Engineer: An arginine projects from a helix of molybdopterin oxidoreductase from Chloroflexota, beside a threonine-rich strand, and a 69-residue minibinder is modelled against that surface.

The target sequence is MAAEKKHFVCVVCPIGCEIDVVYDGSEIISMEGNKCEKSEEFVRQELIGPMRILTTTVRIQGSRLPVIPVRTDKSVPKRLFPRMMKQLRRIKLQAPVNMLDVVARDVLHTGANIIATRTMLRE

The starting binder is GERREMLELLLMIKDHFEENGGEVSEEAMENFLELVEEDYPKEIIEKLRKLFKESKTFKEAVEKFKERS

Folding the sequences together gives this model.
Amino acid sequence: MAAEKKHFVCVVCPIGCEIDVVYDGSEIISMEGNKCEKSEEFVRQELIGPMRILTTTVRIQGSRLPVIPVRTDKSVPKRLFPRMMKQLRRIKLQAPVNMLDVVARDVLHTGANIIATRTMLRE
Amino acid sequence: GERREMLELLLMIKDHFEENGGEVSEEAMENFLELVEEDYPKEIIEKLRKLFKESKTFKEAVEKFKERS
């Protein structure tokens, strides 16, 4: 579990609560210092940020070309892209791989899978 | 040979990025180079690395690579 800690000043109401959050990706594990219901929504919005499809490449062996294009099967927080690519860099697929095959499941607890966008035949 | 294969790969990846509406990032371009650097001559890899630094988009870099054949 790779938990991170972050400090927020909530701007939703005039109190200006100082909130300490422990989180993993976009999942809040614990939150301290919040005094109103809306502060949790504020923190969630600050943690999520823009949602995008990740498109990248992964290493493949046994095919004519050495990499295969892949993407997430749904939008994920853009801020997670470097961590997702770091995880995917460790994968070596073995040809053949068919278009839409799942290469990795539930990456970084986002519920998103990584799928191939091309078929790569065995050489 | 190897240059033609690299161009084929670059065109496939360009089409992949364009078809899927995904965000192309500097990290994705560097990731690609790192994945393939052991499969191609160092001179091809370094040429691509320079083109990626000179270009604002992956598409632009591929077009420059194609022109310099």

How do they meet?

Analyst: Every structure and binding outcome here is computed, with nothing measured. That arginine, target Arg89, pairs with Glu34 on the binder's second helix, while binder Leu35 rests on target Thr57, Val58, Val67 and Arg89. The first helix lays Leu9, Met12 and His16 along the target stretch from Leu65 to Val70.

Engineer: What happens with Leu9→Tyr/Glu19→Gln/Glu27→Asp in the binder?

Analyst: This step is predicted to impair binding severely. Leu9 lies against target Leu65, Pro66 and Val67, Glu19 pairs with target Arg118, and Glu27 touches target Met85. Tyrosine may be too bulky, but the variant cannot be placed reliably, so the cause is uncertain.

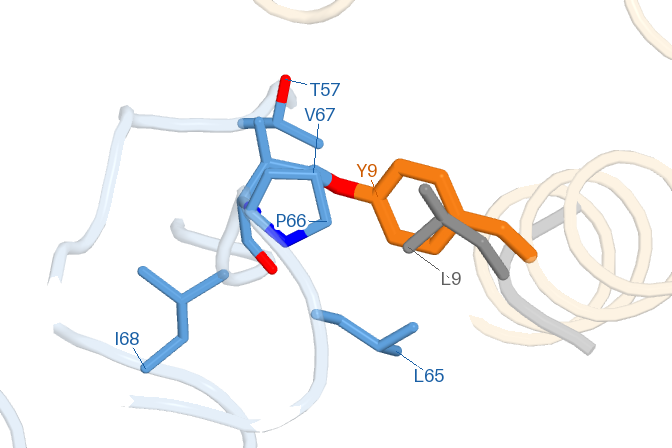
Leu9→Tyr near target Leu65, Pro66 and Val67, with the old side chain gray, the new one orange and target residues blue. In every panel, a dashed line is a polar contact in that particular model; the text goes by what most predictions agree on, which may be fewer bonds.

Engineer: And Met12→Ala/Ala28→Phe/Leu35→Glu?

Analyst: Predicted binding is greatly impaired. Phe28 reaches target Thr56 and Thr57, and Glu35 hydrogen-bonds to the latter. However, Ala12 touches only target Pro66, where methionine spans Leu65, Pro69, Arg118 and Met120. The binder shifts, perhaps for want of that long nonpolar side chain.

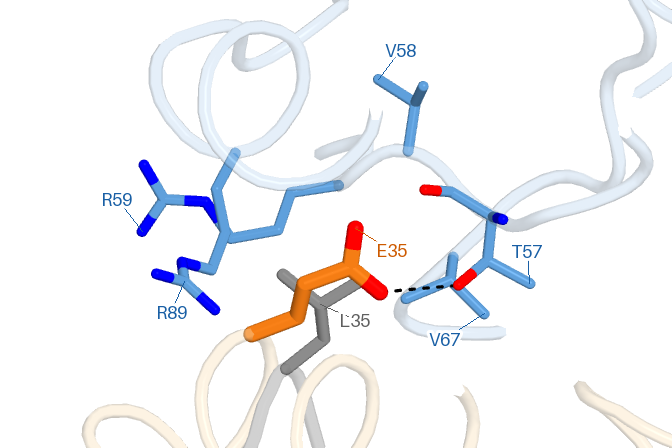
Leu35→Glu among target Thr57, Val58, Arg59, Val67 and Arg89.

Engineer: What about Asn20→Ser/Leu35→Gln/Val36→Tyr?

Analyst: These are expected to impair binding sharply, leaving no dependable pose. They alter Asn20, which hydrogen-bonds to target Arg71, and two nonpolar residues covering target Val67. Added polarity and bulk may suit that patch poorly.

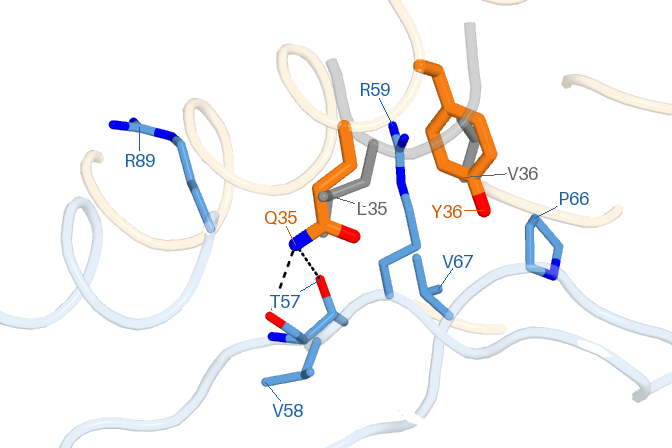
Leu35→Gln/Val36→Tyr beside target Thr57, Pro66 and Val67.

Engineer: How does Glu19→Ala/Asn20→Asp/Tyr40→Asp fare?

Analyst: A large impairment of binding is predicted, with the binder's position unresolved. Alanine cannot keep the salt bridge to target Arg118, and Asp40 lacks the ring that rests on target Pro66. The hydrogen bond to target Arg71 may also suffer.

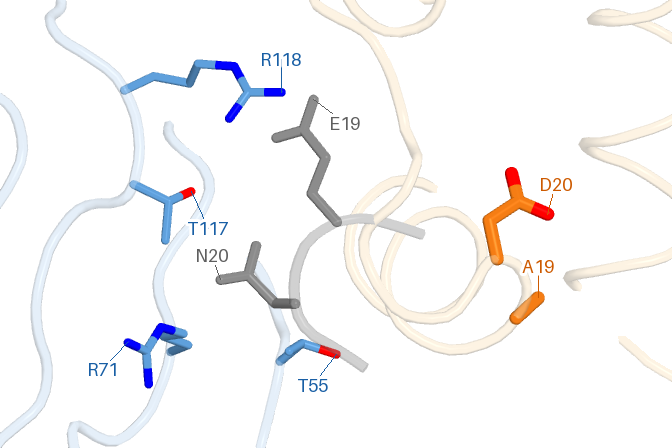
Asn20→Asp/Glu19→Ala laid onto the earlier pose, near target Arg71 and Arg118.

Engineer: Suppose the step is His16→Pro/Phe17→Met/Glu34→Asp.

Analyst: Predicted binding is about unchanged, so the starting design remains the incumbent. Pro16 gives up histidine's hydrogen bonds to target Thr56, Val70 and Thr117, and sits against Pro69 and Arg118. Met17 contacts target Thr55 and Thr56, while Asp34 keeps the salt bridge. The histidine's bonds seem replaceable.

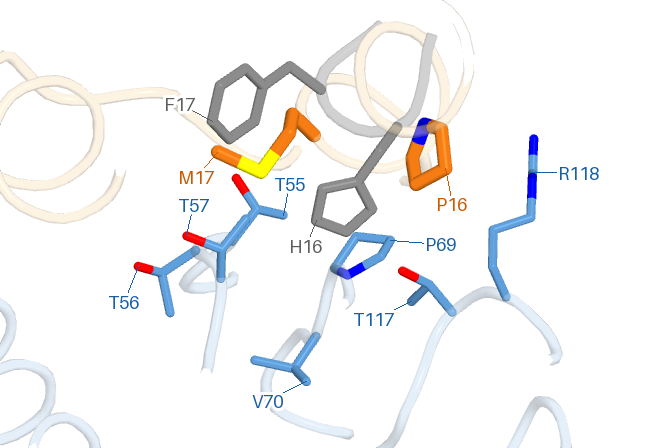
His16→Pro/Phe17→Met beside target Thr55, Thr56, Pro69 and Arg118.

Engineer: What of Glu23→Ala/Val36→Pro/Glu38→Ser?

Analyst: That is predicted to impair binding heavily, and no reliable arrangement emerges. Ala23 cannot make the loop's salt bridges to target Arg52 and Lys78, and Pro36 may distort the second helix over target Val67. Glu38 only grazes target Arg59 to begin with.

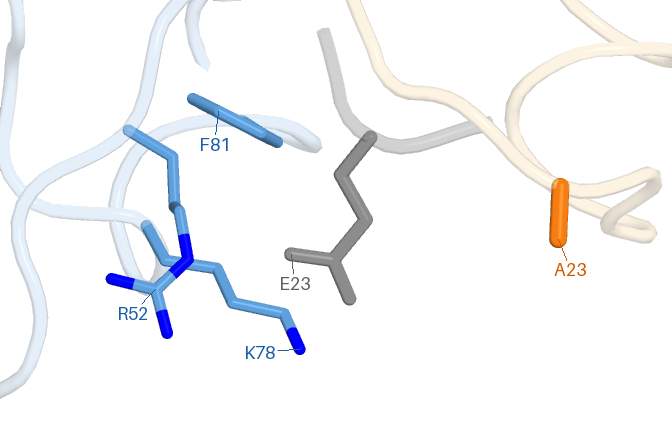
Glu23→Ala laid onto the earlier pose, near target Arg52, Lys78 and Phe81.

Engineer: And Ile13→Leu/His16→Pro/Glu34→Asp?

Analyst: This is predicted to improve binding, and becomes the incumbent. Leu13 keeps target Thr57 and adds Pro69, which binder Pro16 also touches. Phe17 spreads onto target Thr56 and Thr57, and Asp34 still pairs with target Arg89. The earlier neutral step shares Pro16 and Asp34, so the difference points to Leu13, retained Phe17, or both.

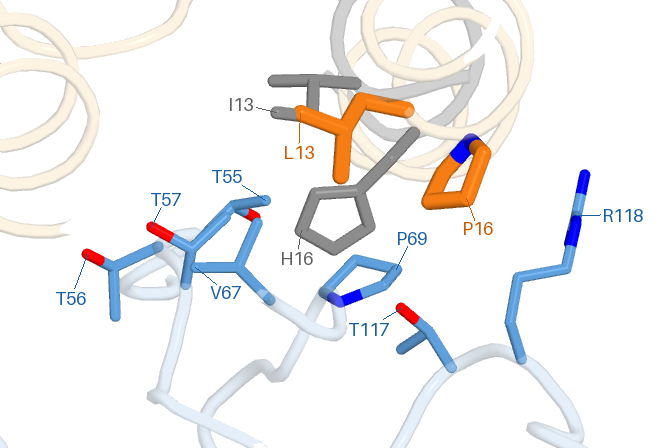
His16→Pro/Ile13→Leu beside target Thr57, Pro69 and Arg118.

Engineer: From there, what does Glu2→His/Leu9→Ile/Ala28→Phe do?

Analyst: It leaves expected binding much the same, and the incumbent stays. Position 2 has no lasting contact either way. Ile9 keeps target Leu65 and Val67 but loses Pro66, while Phe28 touches target Thr56 as alanine does.

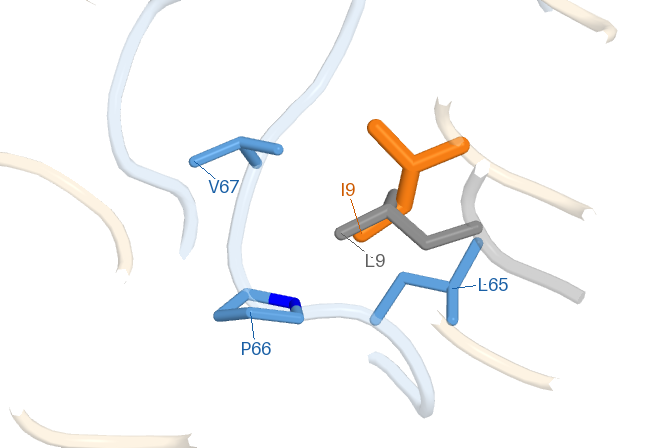
Leu9→Ile beside target Leu65, Pro66 and Val67.

Engineer: How about Asp15→Ile/Phe17→Met/Ser69→Gln?

Analyst: Binding is predicted to be much impaired. Ile15 forfeits a salt bridge to target Arg118, and Met17 loses the ring's hold on target Thr55, Thr56 and Thr57. Binder position 69 stays out of contact. Since Met17 is tolerated in an earlier combination, it may not be responsible alone.

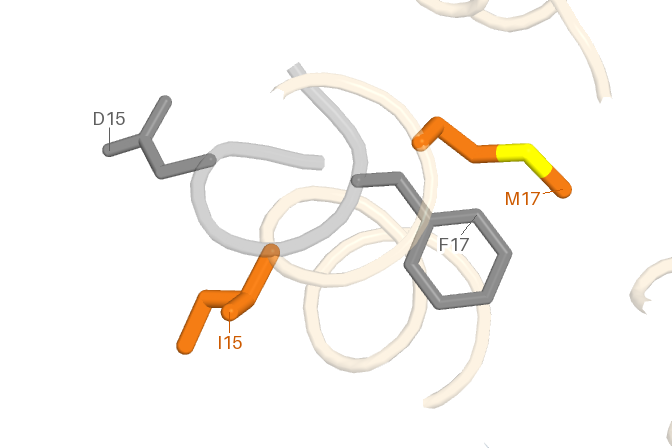
Phe17→Met/Asp15→Ile, with the old binder laid onto the new pose and no target residue close enough to draw.

Engineer: What follows from Asn31→Tyr/Leu35→Gln/Val36→Asp?

Analyst: The prediction is severely impaired binding, without a trustworthy pose. Asn31 hydrogen-bonds to target Thr56 and the Thr57 backbone, which tyrosine is unlikely to reproduce. The other substitutions bring polar groups to nonpolar target Val67.

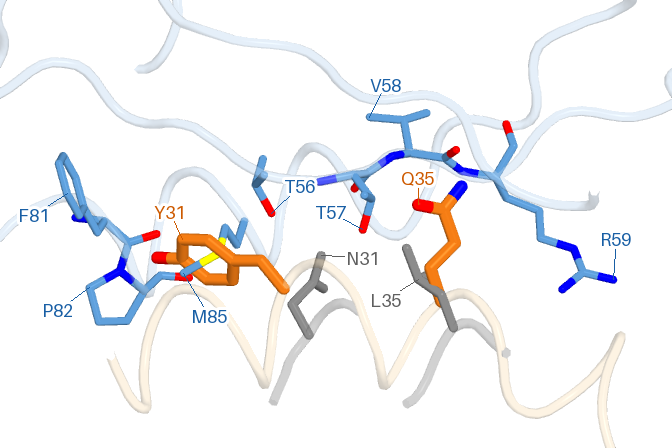
Leu35→Gln/Asn31→Tyr laid onto the earlier pose, near target Thr56, Thr57 and Met85.

Engineer: And Glu27→Met/Ala28→Glu/Phe32→Met?

Analyst: Together they are predicted to impair binding, though less drastically. Met27 adds target Pro82, position 28 moves from target Thr56 to Met85, and position 32 from target Val67 to Thr57. Binder Asn31 loses its bond to the strand's backbone, which may outweigh the new packing.

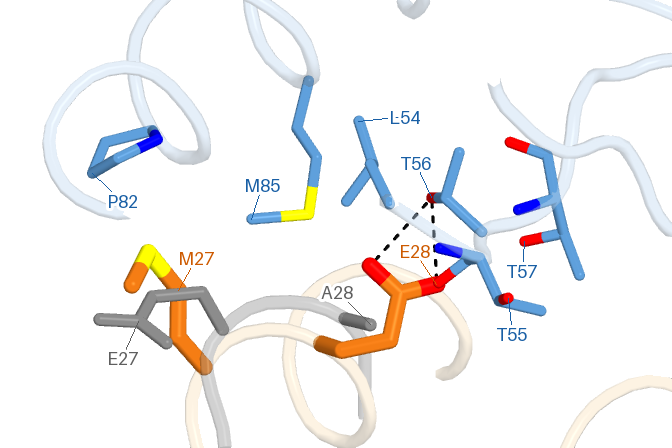
Ala28→Glu/Glu27→Met near target Thr56, Pro82 and Met85.

Engineer: What about Glu5→Gln/Glu27→Asp/Asp39→Phe?

Analyst: Modelled binding holds level, so these are not kept. Gln5 leaves target Leu65, and Asp27 still touches target Met85. Phe39 retains target Pro66 but loses the salt bridge to Arg59. New contacts from binder Met12 and Pro16 may compensate.

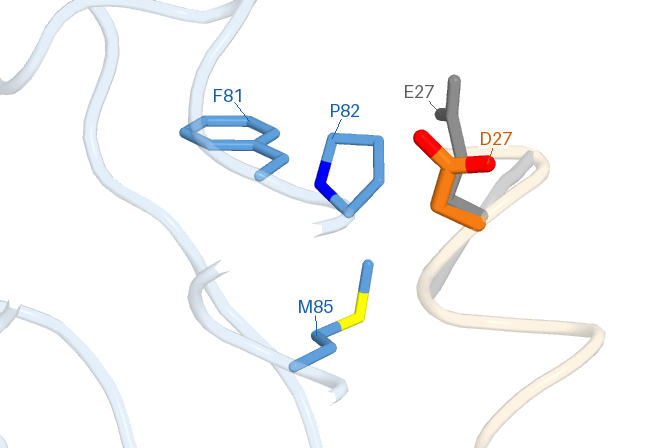
Glu27→Asp beside target Phe81, Pro82 and Met85.

Engineer: How does Phe17→Val/Glu19→Gln/Asn31→Thr compare?

Analyst: It is expected to impair binding greatly, and its placement is uncertain. Glu19 has no stable contact in the incumbent, but Phe17 and Asn31 both engage target Thr56 and Thr57. Shorter, branched replacements may fail to reach that strand.

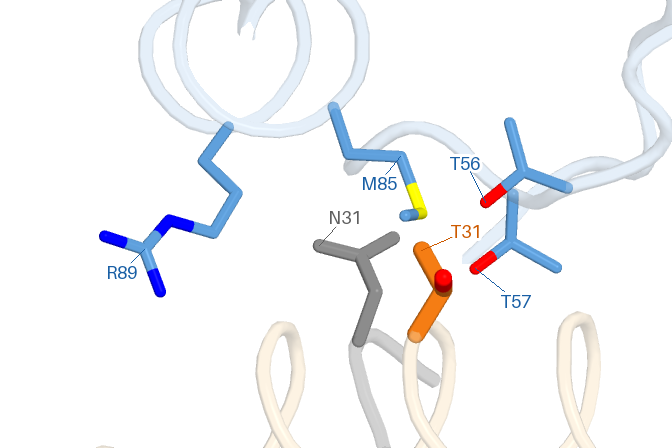
Asn31→Thr among target Thr56, Thr57, Met85 and Arg89.

Engineer: And Glu27→Asp/Ala28→Phe/Leu35→Glu?

Analyst: Predicted binding improves, making this the incumbent. Asp27 largely withdraws from target Met85, while Phe28 extends from target Thr56 to Thr57 and Met85. Glu35 preserves leucine's packing and adds hydrogen bonds to target Thr57 and the Arg59 backbone. Phe28 and Glu35 fare badly alongside Ala12 in the starting design, so their value apparently depends on the surrounding sequence.

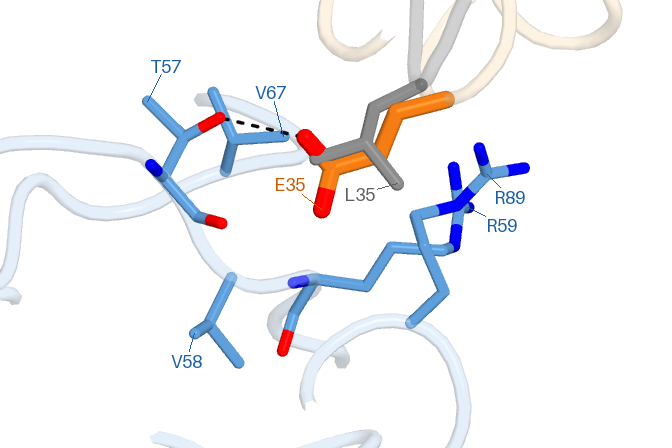
Leu35→Glu beside target Thr57, Arg59, Val67 and Arg89.

Engineer: What does Leu9→Ile/Asn20→Tyr/Arg68→Met do?

Analyst: It is predicted to improve binding, and all three carry forward. Tyr20 trades asparagine's hydrogen bonds to target Ile53 and Thr55 for one to Arg71, and lies against both Ile53 and Arg71. Ile9 loses target Leu65, and binder position 68 remains uninvolved. The ring's reach is a plausible explanation, though no variant isolates it.

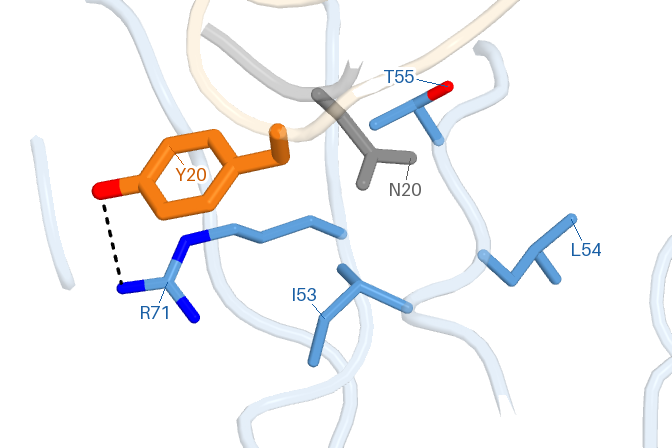
Asn20→Tyr near target Ile53, Thr55 and Arg71.

Engineer: What about Leu11→Met/Met12→Phe/Asn31→Thr?

Analyst: Computed binding is strongly impaired, with no credible pose. Leu11 only brushes target Arg118, but Met12 fits against target Leu65, Val67 and Pro69, where a rigid ring may clash. Asn31 now hydrogen-bonds to target Arg89, and threonine may lose that bond.

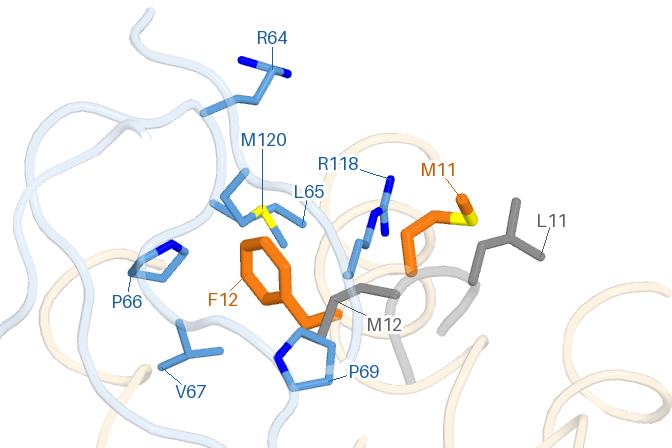
Met12→Phe/Leu11→Met laid onto the earlier pose, near target Leu65, Val67, Pro69 and Arg118.

Engineer: And Arg3→Lys/Met12→Ala/Phe17→Met?

Analyst: This step is predicted to impair binding severely. Position 3 makes no steady contact either way. Ala12 touches target Pro69 and Arg118 but abandons Leu65 and Val67, while Met17 keeps target Thr55 and loses Thr56. Thinner packing along the first helix probably contributes.

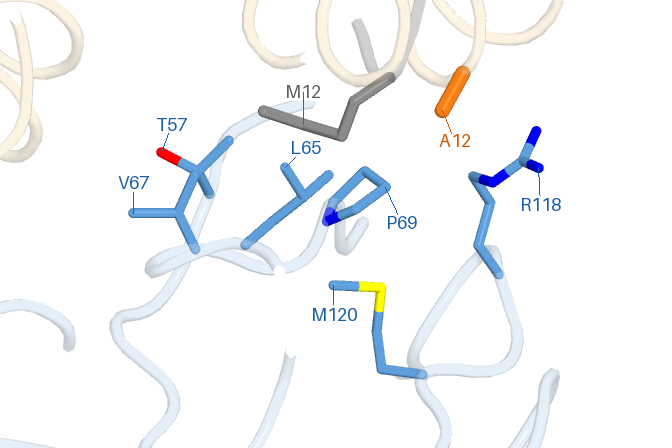
Met12→Ala near target Leu65, Val67, Pro69 and Arg118.

Engineer: Which design comes out best overall?

Analyst: The incumbent carrying Leu9→Ile/Ile13→Leu/His16→Pro/Asn20→Tyr/Glu27→Asp/Ala28→Phe/Glu34→Asp/Leu35→Glu/Arg68→Met. It is predicted to bind far better than the start, with a confidently modelled interface.

Its sequence is GERREMLEILLMLKDPFEEYGGEVSEDFMENFLDEVEEDYPKEIIEKLRKLFKESKTFKEAVEKFKEMS

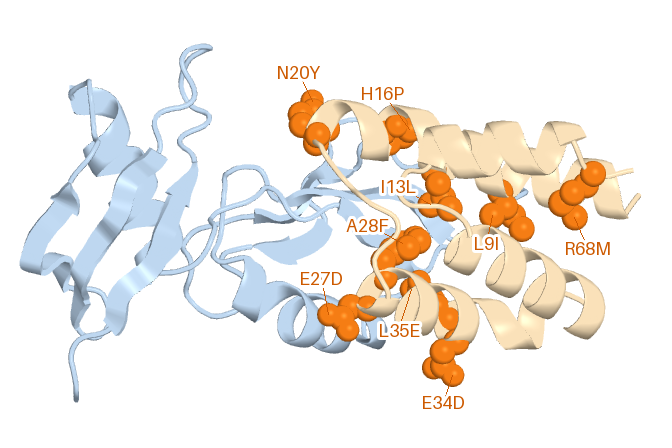
The final complex, with the target pale blue, the binder pale orange and side chains that differ from the start as orange spheres.

Engineer: So what does this target want from a binder?

Analyst: The predictions favor nonpolar packing bordered by partners for the target's arginines. On the first helix, that means flexible Met12 against target Leu65, Val67 and Pro69, compact Pro16 on target Pro69, aromatic Phe17 over the threonine strand, and Tyr20 reaching target Ile53 and Arg71.

On the second helix, they favor Phe28 and Phe32 over the strand, small nonpolar Val36 on target Val67, and hydrogen bonding from Asn31 and Glu35. Acidic binder residues 8, 34 and 39 meet target Arg64, Arg89 and Arg59 respectively, though the last pairing appears dispensable.

They disfavor combinations that put alanine or phenylalanine at position 12, replace Asn31 or Val36, or put glutamine at 35. Because the substitutions come in groups, each of these preferences remains an inference.